Designing a minibinder against Schistosoma nucleoside-diphosphate kinase

A lysine stands out at this site on Schistosoma nucleoside-diphosphate kinase, a positive charge beside a patch of aromatic and aliphatic side chains. A 78-residue minibinder meets it with a β-sheet. Every structure and binding outcome here is a prediction, and nothing was measured.

Target: MERTFIMVKPDGVQRGLVGEIIQRFERRGYKLVAIKMMHASEQLLQIHYEALKSLPFFPKLVAYMSSGPVVPMVFEGRKVIENGRTMLGATKPEASCPGSIRETTAKM

Starting binder: GFNIYATSFGDNVMFDVYYHTPDGRVAYFEAFYDENTERFVIVFPDEEDRELFDNDEALMADLQARLEEAYAAWLAAQ

Co-folded model of the target and the binder:
């Protein structure tokens, strides 16, 4: 069973995109098996982003990620490529992050 | 293949990356641009996903190239 962790960031929660992100994964045949809404502490973020601690944007990243709730999720699912549809065939990417650049990256 | 989504925080960007392996696994991780090295730093929430890249220099190079494209697009949209 394949699994995928994703996390909706504070701006996505504020803009109400949690449901749209879940829908995108479920439409691809994934099952939501865990979800939590939480406020990430600065202590947790220091551990999670330890590799970034020396970078100039690190304090801003921590401030951003702790500025509001986040929604970690875990999906499980099987590949749906055998049914003739993949992300390769998506013609209108639904918003998974507000203001984000979307791209279809599959090449044939 | 890679699906890459940008989130701005101040004048900086975070990329959420979904990598769809040829055998149907989906790996999720985050990427951040380091202006000093002009390279992306990758944060893997799941260490098993990092292993996909540890022994595949061509895959890591492809990811870096795709992140460069995403970063250029994000800059153009600012």
């Amino acid at each position: 069973m394949e699994r995928t962790f994703i996390m909706v960031k504070p701006d996505g929660v504020q803009r109400g995109l949690v449901g749209e992100i879940i829908q995108r994964f479920e439409r691809r045949g994934y099952k939501l098996v865990a979800i939590k809404m939480m406020h990430a502490s600065e202590q947790l973020l220091q551990i999670h982003y330890e590799a970034l601690k020396s970078l100039p944007f690190f304090p801003k990243l921590v401030a951003y990620m702790s500025s509001g709730p986040v929604v970690p999720m875990v999906f499980e699912g099987r590949k749906v490529i055998e049914n003739g549809r993949t992300m390769l065939g998506a013609t209108k990417p639904e918003a998974s992050c507000p203001g984000s650049i979307r791209e279809t990256t599959a090449k044939m | 293949g890679f699906n890459i989504y940008a989130t701005s925080f101040g004048d900086n960007v975070m990329f959420d990356v979904y990598y769809h392996t040829p055998d149907g696994r989906v790996a999720y991780f985050e990427a951040f641009y380091d202006e000093n090295t002009e390279r992306f730093v990758i944060v893997f929430p799941d260490e098993e996903d990092r292993e996909l890249f540890d022994n595949d220099e061509a895959l890591m190079a492809d990811l870096q190239a795709r992140l460069e494209e995403a970063y250029a697009a994000w800059l153009a949209a600012q």

Initially, binder Asp16 and Glu30 form salt bridges with that lysine, target Lys9, while binder Phe9 and Phe32 cover the neighboring patch. Each candidate is compared with the working design, the best so far. Substitutions always refer to the binder.

1. F9L/D16E changes Phe9, which lies against target Phe57, Lys60, Leu61 and Tyr64, and Asp16, a partner of target Lys9. Predicted binding is essentially unchanged. The binder docks differently and the leucine misses Phe57, but the glutamate keeps the salt bridge.

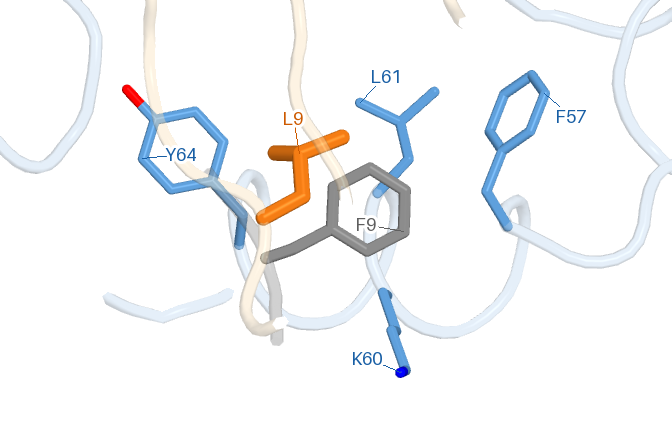
F9L (old side chain gray, new orange) with target Phe57, Lys60, Leu61 and Tyr64 (blue). Dashes in these pictures mark polar contacts in a single prediction; a bond that most other predictions lack is treated as absent in the text.

2. Y5Q/F9I replaces Tyr5, which grazes target Ser96 and Cys97, and again Phe9. The candidate comes out level in the prediction. Gln5 hydrogen-bonds to target Thr105, while Ile9 misses target Tyr64. Position 9 seems to tolerate aliphatic side chains.

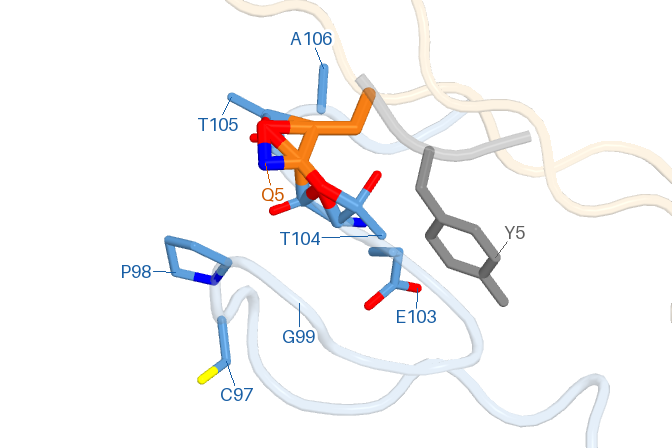
Y5Q with target Cys97, Pro98, Gly99 and Thr105.

3. A6V/F9H/Y28F/D46E alters Phe9 on its patch, Tyr28 against target Phe5, and the noncontacting Ala6 and Asp46. Together they are expected to hurt. The binder reorients, with His9 at target Tyr64 and Ser67, Phe28 at Arg85, Cys97 and Pro98, and Glu46 hydrogen-bonded to Ser100. Polar histidine may suit the patch poorly, though it is not tested alone.

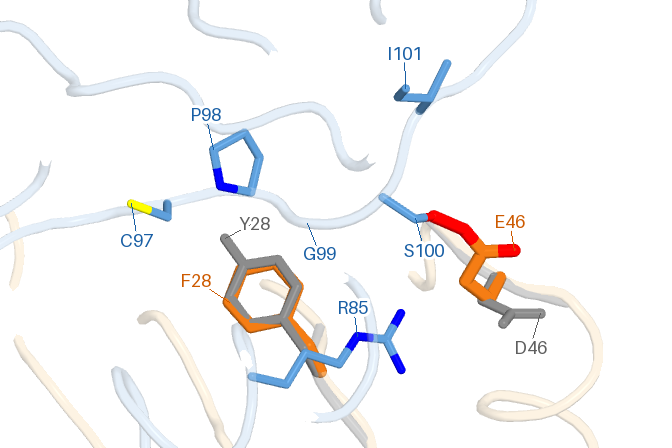
Y28F and D46E with target Arg85, Cys97, Pro98 and Ser100, the old binder overlaid on the new pose.

4. V26I/Y28F modifies third-strand residues touching target Thr4 and Phe5, respectively. Predicted affinity holds steady. Both conservative replacements keep their partners, and the tyrosine hydroxyl appears dispensable at this stage.

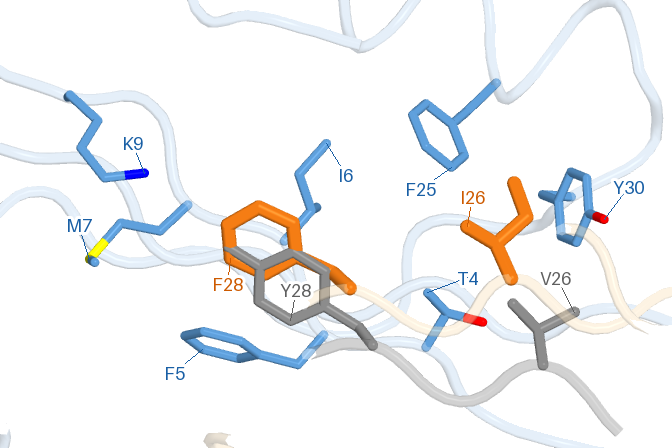
V26I and Y28F with target Thr4, Phe5, Ile6 and Met7.

5. D16F/D46P removes a carboxylate paired with target Lys9 and another with no lasting contact. The prediction shows no real difference. In a new binding arrangement, Phe16 rests against the lysine, perhaps trading charge attraction for nonpolar contact. The starting design remains the working design.

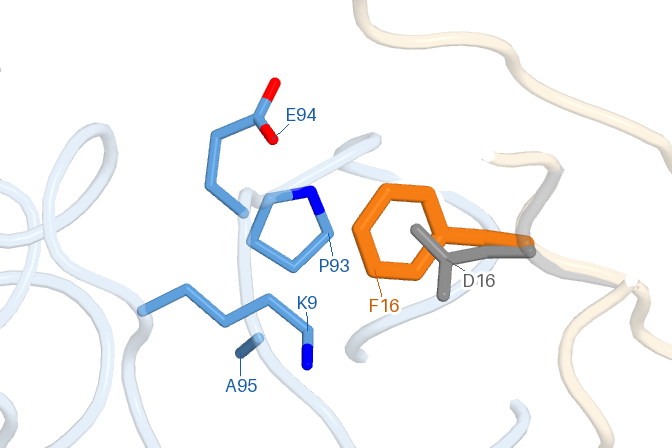
D16F with target Lys9, Pro93 and Glu94, the old binder overlaid on the new pose.

6. V26I/P45Y enlarges Val26, on target Thr4, and loop residue Pro45, on target His48. The pair is predicted to stabilize the complex and is carried forward. Tyr45 hydrogen-bonds to His48 and reaches target Phe5 and Met7, while Ile26 adds target Pro93. Since V26I brought no gain in candidate 4, the tyrosine's reach is the likelier explanation, although the two may cooperate.

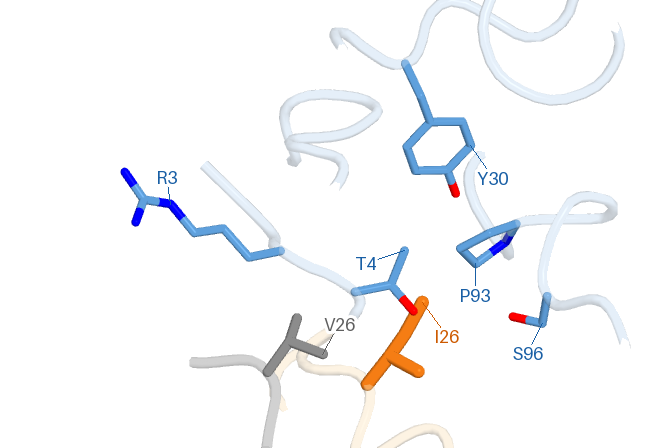
V26I with target Arg3, Thr4, Tyr30 and Pro93.

7. D16E/F32T lengthens Asp16, paired with target Lys9, and shrinks Phe32, which sits among target Tyr49, Leu52, Phe57 and Leu61. Predicted binding is reduced. Thr32 retains only Phe57, and Glu16 touches Lys9 without a salt bridge. D16E was tolerated in candidate 1, so suspicion falls on threonine's poor coverage of the hydrophobic patch.

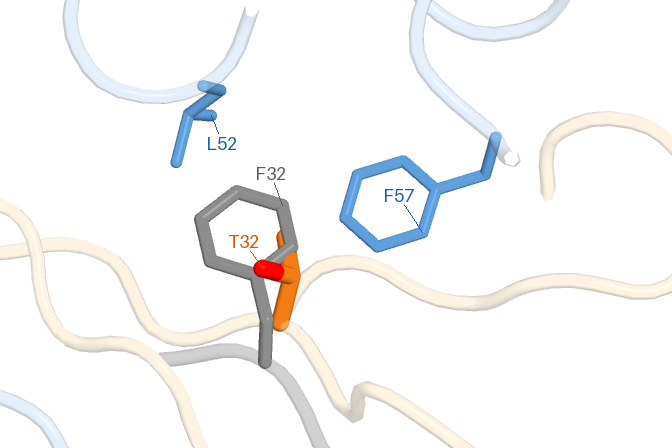
F32T with target Leu52 and Phe57, the old binder overlaid on the new pose.

8. H20A/D23K trims His20, which contacts target Lys92 and Pro93, and reverses the charge of Asp23, a loop residue without a regular partner. Predicted affinity is higher, and this becomes the working design. Ala20 stays clear, Lys23 meets target Glu2, binder Arg25 gains target Arg3, and binder Tyr28 hydrogen-bonds to the target's Met7 backbone. A positive charge plausibly suits Glu2, but removing the histidine may also let the sheet settle.

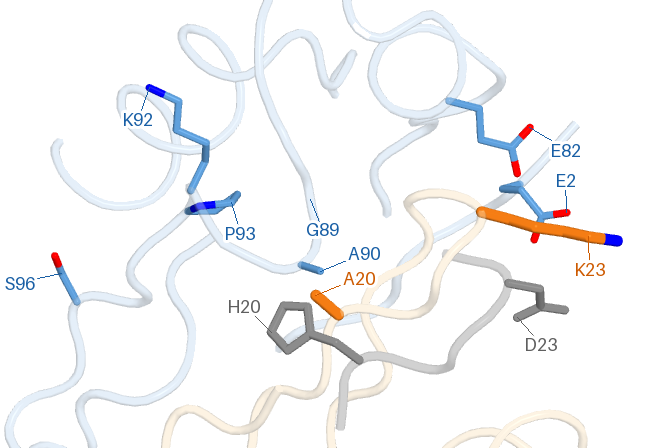
H20A and D23K with target Glu2, Lys92 and Pro93.

9. Y5H/E30D/Q64N/A73E changes Tyr5, now on target Cys97; Glu30, bonded to target Lys9 and Tyr49; and helical Gln64 and Ala73, outside the interface. The combination comes out ahead in the prediction, and all four are kept. His5 reaches target Ile101, binder Asn3 picks up Cys97, and the shorter Asp30 preserves both polar bonds. The sheet may sit better after its small movement, but no single substitution can be credited.

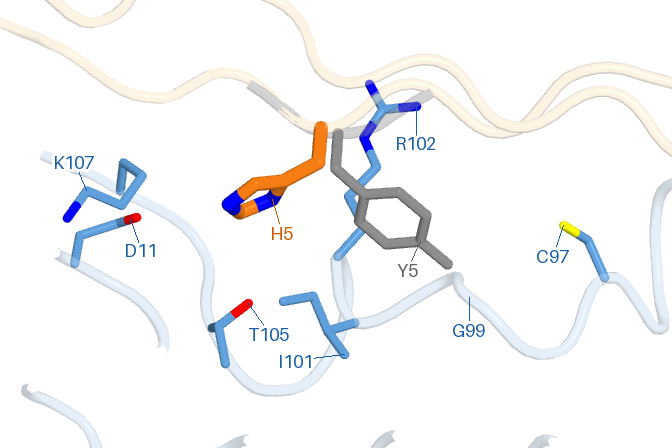
Y5H with target Cys97, Gly99 and Ile101.

10. K23D/I26V/Y28H/Y45P alters Lys23 at target Glu2; Ile26 at Thr4, Tyr30, Cys97 and Pro98; Tyr28 along Phe5, Ile6, Met7 and Lys9; and Tyr45 at Phe5, Met7 and His48. Predicted binding is greatly reduced. Asp23 leaves Glu2, Val26 swaps its backbone hydrogen bond from Thr4 to Tyr30, His28 lacks the tyrosine's hydrogen bonds, and Pro45 loses Met7. The grip on the target's first strand apparently loosens at several points.

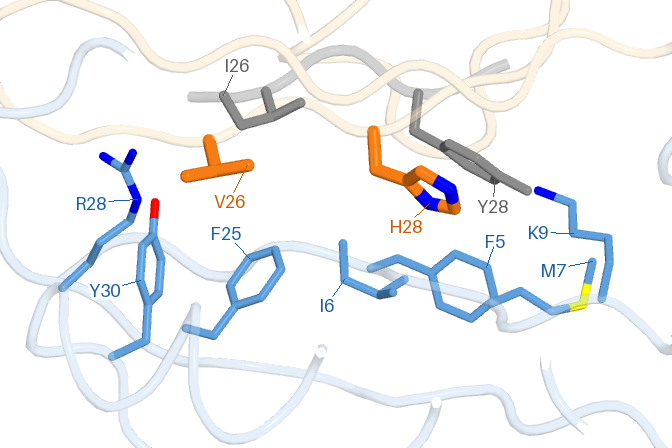
I26V and Y28H with target Phe5, Ile6, Met7, Phe25 and Tyr30.

11. N3L/Y45Q replaces Asn3, which hydrogen-bonds to the target's Glu94 backbone and touches Cys97 and Ser100, and Tyr45, at target Phe5, Met7 and His48. This is expected to hurt badly. Leu3 moves to target Gly89, and Gln45 hydrogen-bonds to His48 but abandons Phe5 and Met7. A polar link evidently may not replace the ring, though losing the asparagine could matter as much.

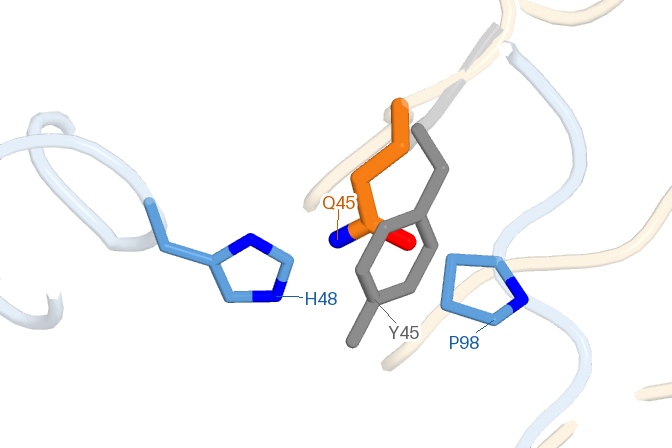
Y45Q with target His48 and Pro98, the old binder overlaid on the new pose.

12. H5P/K23D/R25P/Y28L changes His5 at target Ile101, Lys23 at Glu2, Tyr28 along the target's first strand, and Arg25, which salt-bridges Glu2 and touches Arg3 and Thr4. The candidate falls far behind in the prediction. The binder docks differently, with Pro25 only brushing target Arg28 and Tyr30 and the other replacements disengaged. Prolines lack a backbone NH and probably disturb these strands, while the positive charges near Glu2 vanish.

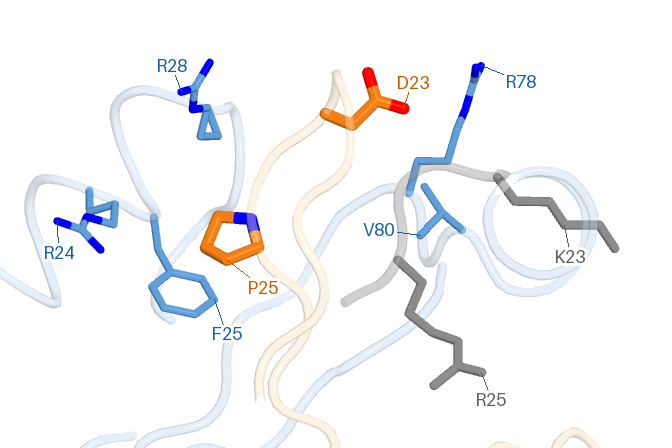
R25P and K23D with target Arg24, Phe25 and Arg28, the old binder overlaid on the new pose.

13. A20E/Y45I replaces the noncontacting Ala20 and, again, Tyr45 at target Phe5, Met7 and His48. Predicted affinity is much lower. Neither new residue holds on to the target. Branched isoleucine probably lacks the ring's reach, although the added charge at position 20 may contribute.

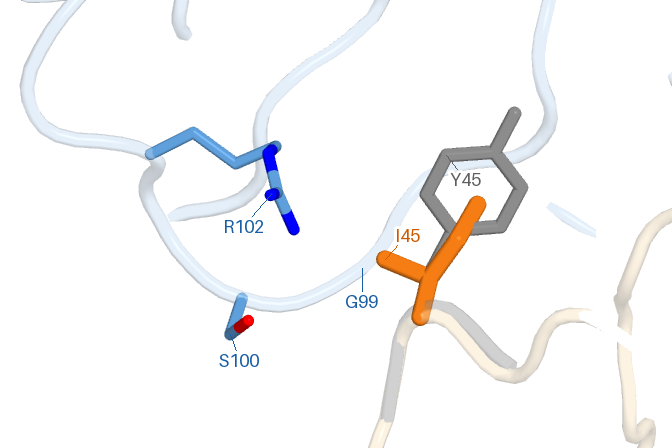
Y45I with target Gly99, Ser100 and Arg102, the old binder overlaid on the new pose.

14. N12Y/F44M changes Asn12, against target Phe57, and Phe44, which skims target His48. Predicted binding stays about the same, so neither is kept. Tyr12 adds target Lys60 and Met44 remains peripheral. Small losses at target Pro98 and Gly99 may offset the added contact.

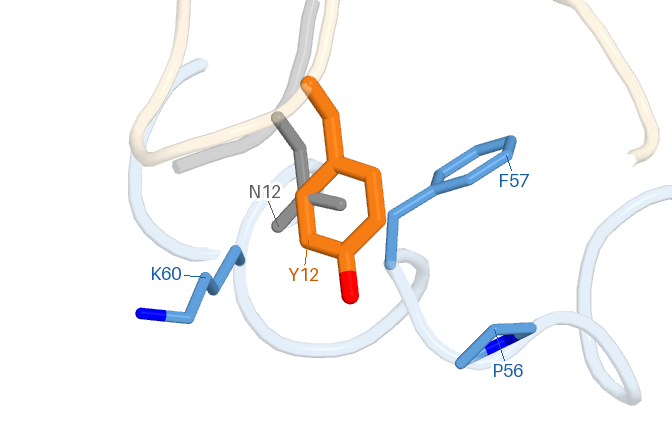
N12Y with target Pro56, Phe57 and Lys60.

15. G1L/I4E alters Gly1, which has no partner, and Ile4, only lightly touching target Arg102. The pair is predicted to destabilize the complex severely. Neither replacement engages the target, and binder Asn3 and Tyr18 leave target Cys97. Direct contacts at the substituted positions do not explain this; the glutamate might unsettle the binder's first strand.

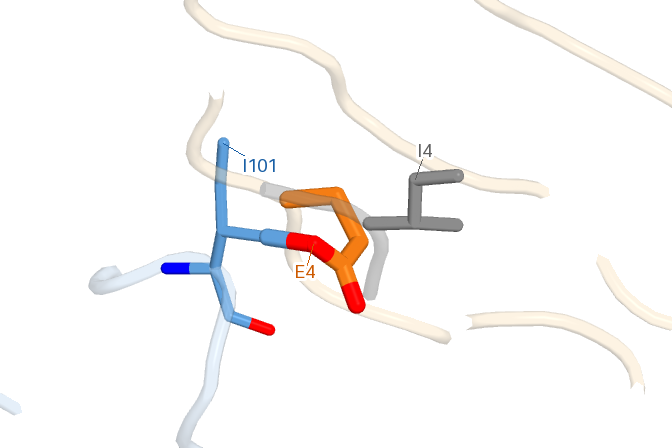
I4E with target Ile101.

16. N12Y/D16N/R25P/I26V changes Asn12 at target Phe57, the salt bridges from Asp16 to Lys9 and Arg25 to Glu2, and Ile26, backbone-bonded to Thr4. Predicted binding drops sharply. Tyr12 again adds target Lys60, but Asn16 scarcely reaches Lys9, and Pro25 and Val26 relocate toward target Arg85 in a different docking mode. Lost charge pairing and disrupted strand pairing are plausible causes.

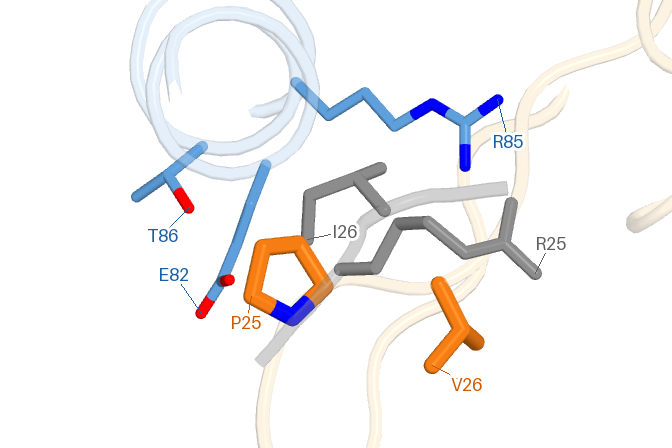
R25P and I26V with target Glu82, Arg85 and Thr86, the old binder overlaid on the new pose.

Candidate 9 is the best overall, carrying Y5H/H20A/D23K/V26I/E30D/P45Y/Q64N/A73E. Its predicted binding is far better than the starting design's, and its interface is modelled with confidence.

Final binder: GFNIHATSFGDNVMFDVYYATPKGRIAYFDAFYDENTERFVIVFYDEEDRELFDNDEALMADLNARLEEAYAEWLAAQ

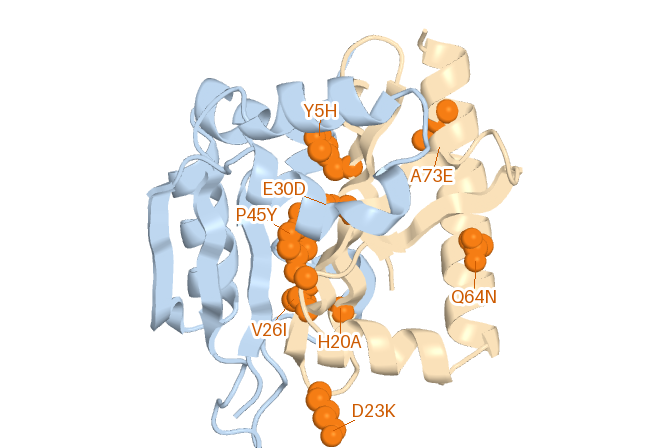
The final complex, target pale blue and binder pale orange, with side chains that differ from the start as orange spheres.

The predictions favor a binder whose third strand runs along the target's first, with Ile26 backbone-bonded to target Thr4 and Tyr28 hydrogen-bonded to target Met7 and Lys9. They favor tyrosine at binder position 45 to span target Phe5, Met7 and His48, a large hydrophobic residue at 32 for Tyr49, Leu52, Phe57 and Leu61, and a nonpolar one at 9. Charges are best matched, with binder Lys23 and Arg25 near target Glu2, and Asp16 and Asp30 at target Lys9, though position 16 showed some latitude early on. Binder Asn3 and His5 engage the region around target Cys97 and Ile101, while position 20 can stay small.

Judging from combined substitutions, the predictions disfavor prolines in the binder's strands, acidic residues at 4, 20 or 23, a small polar residue at 32, and losing the ring at 45.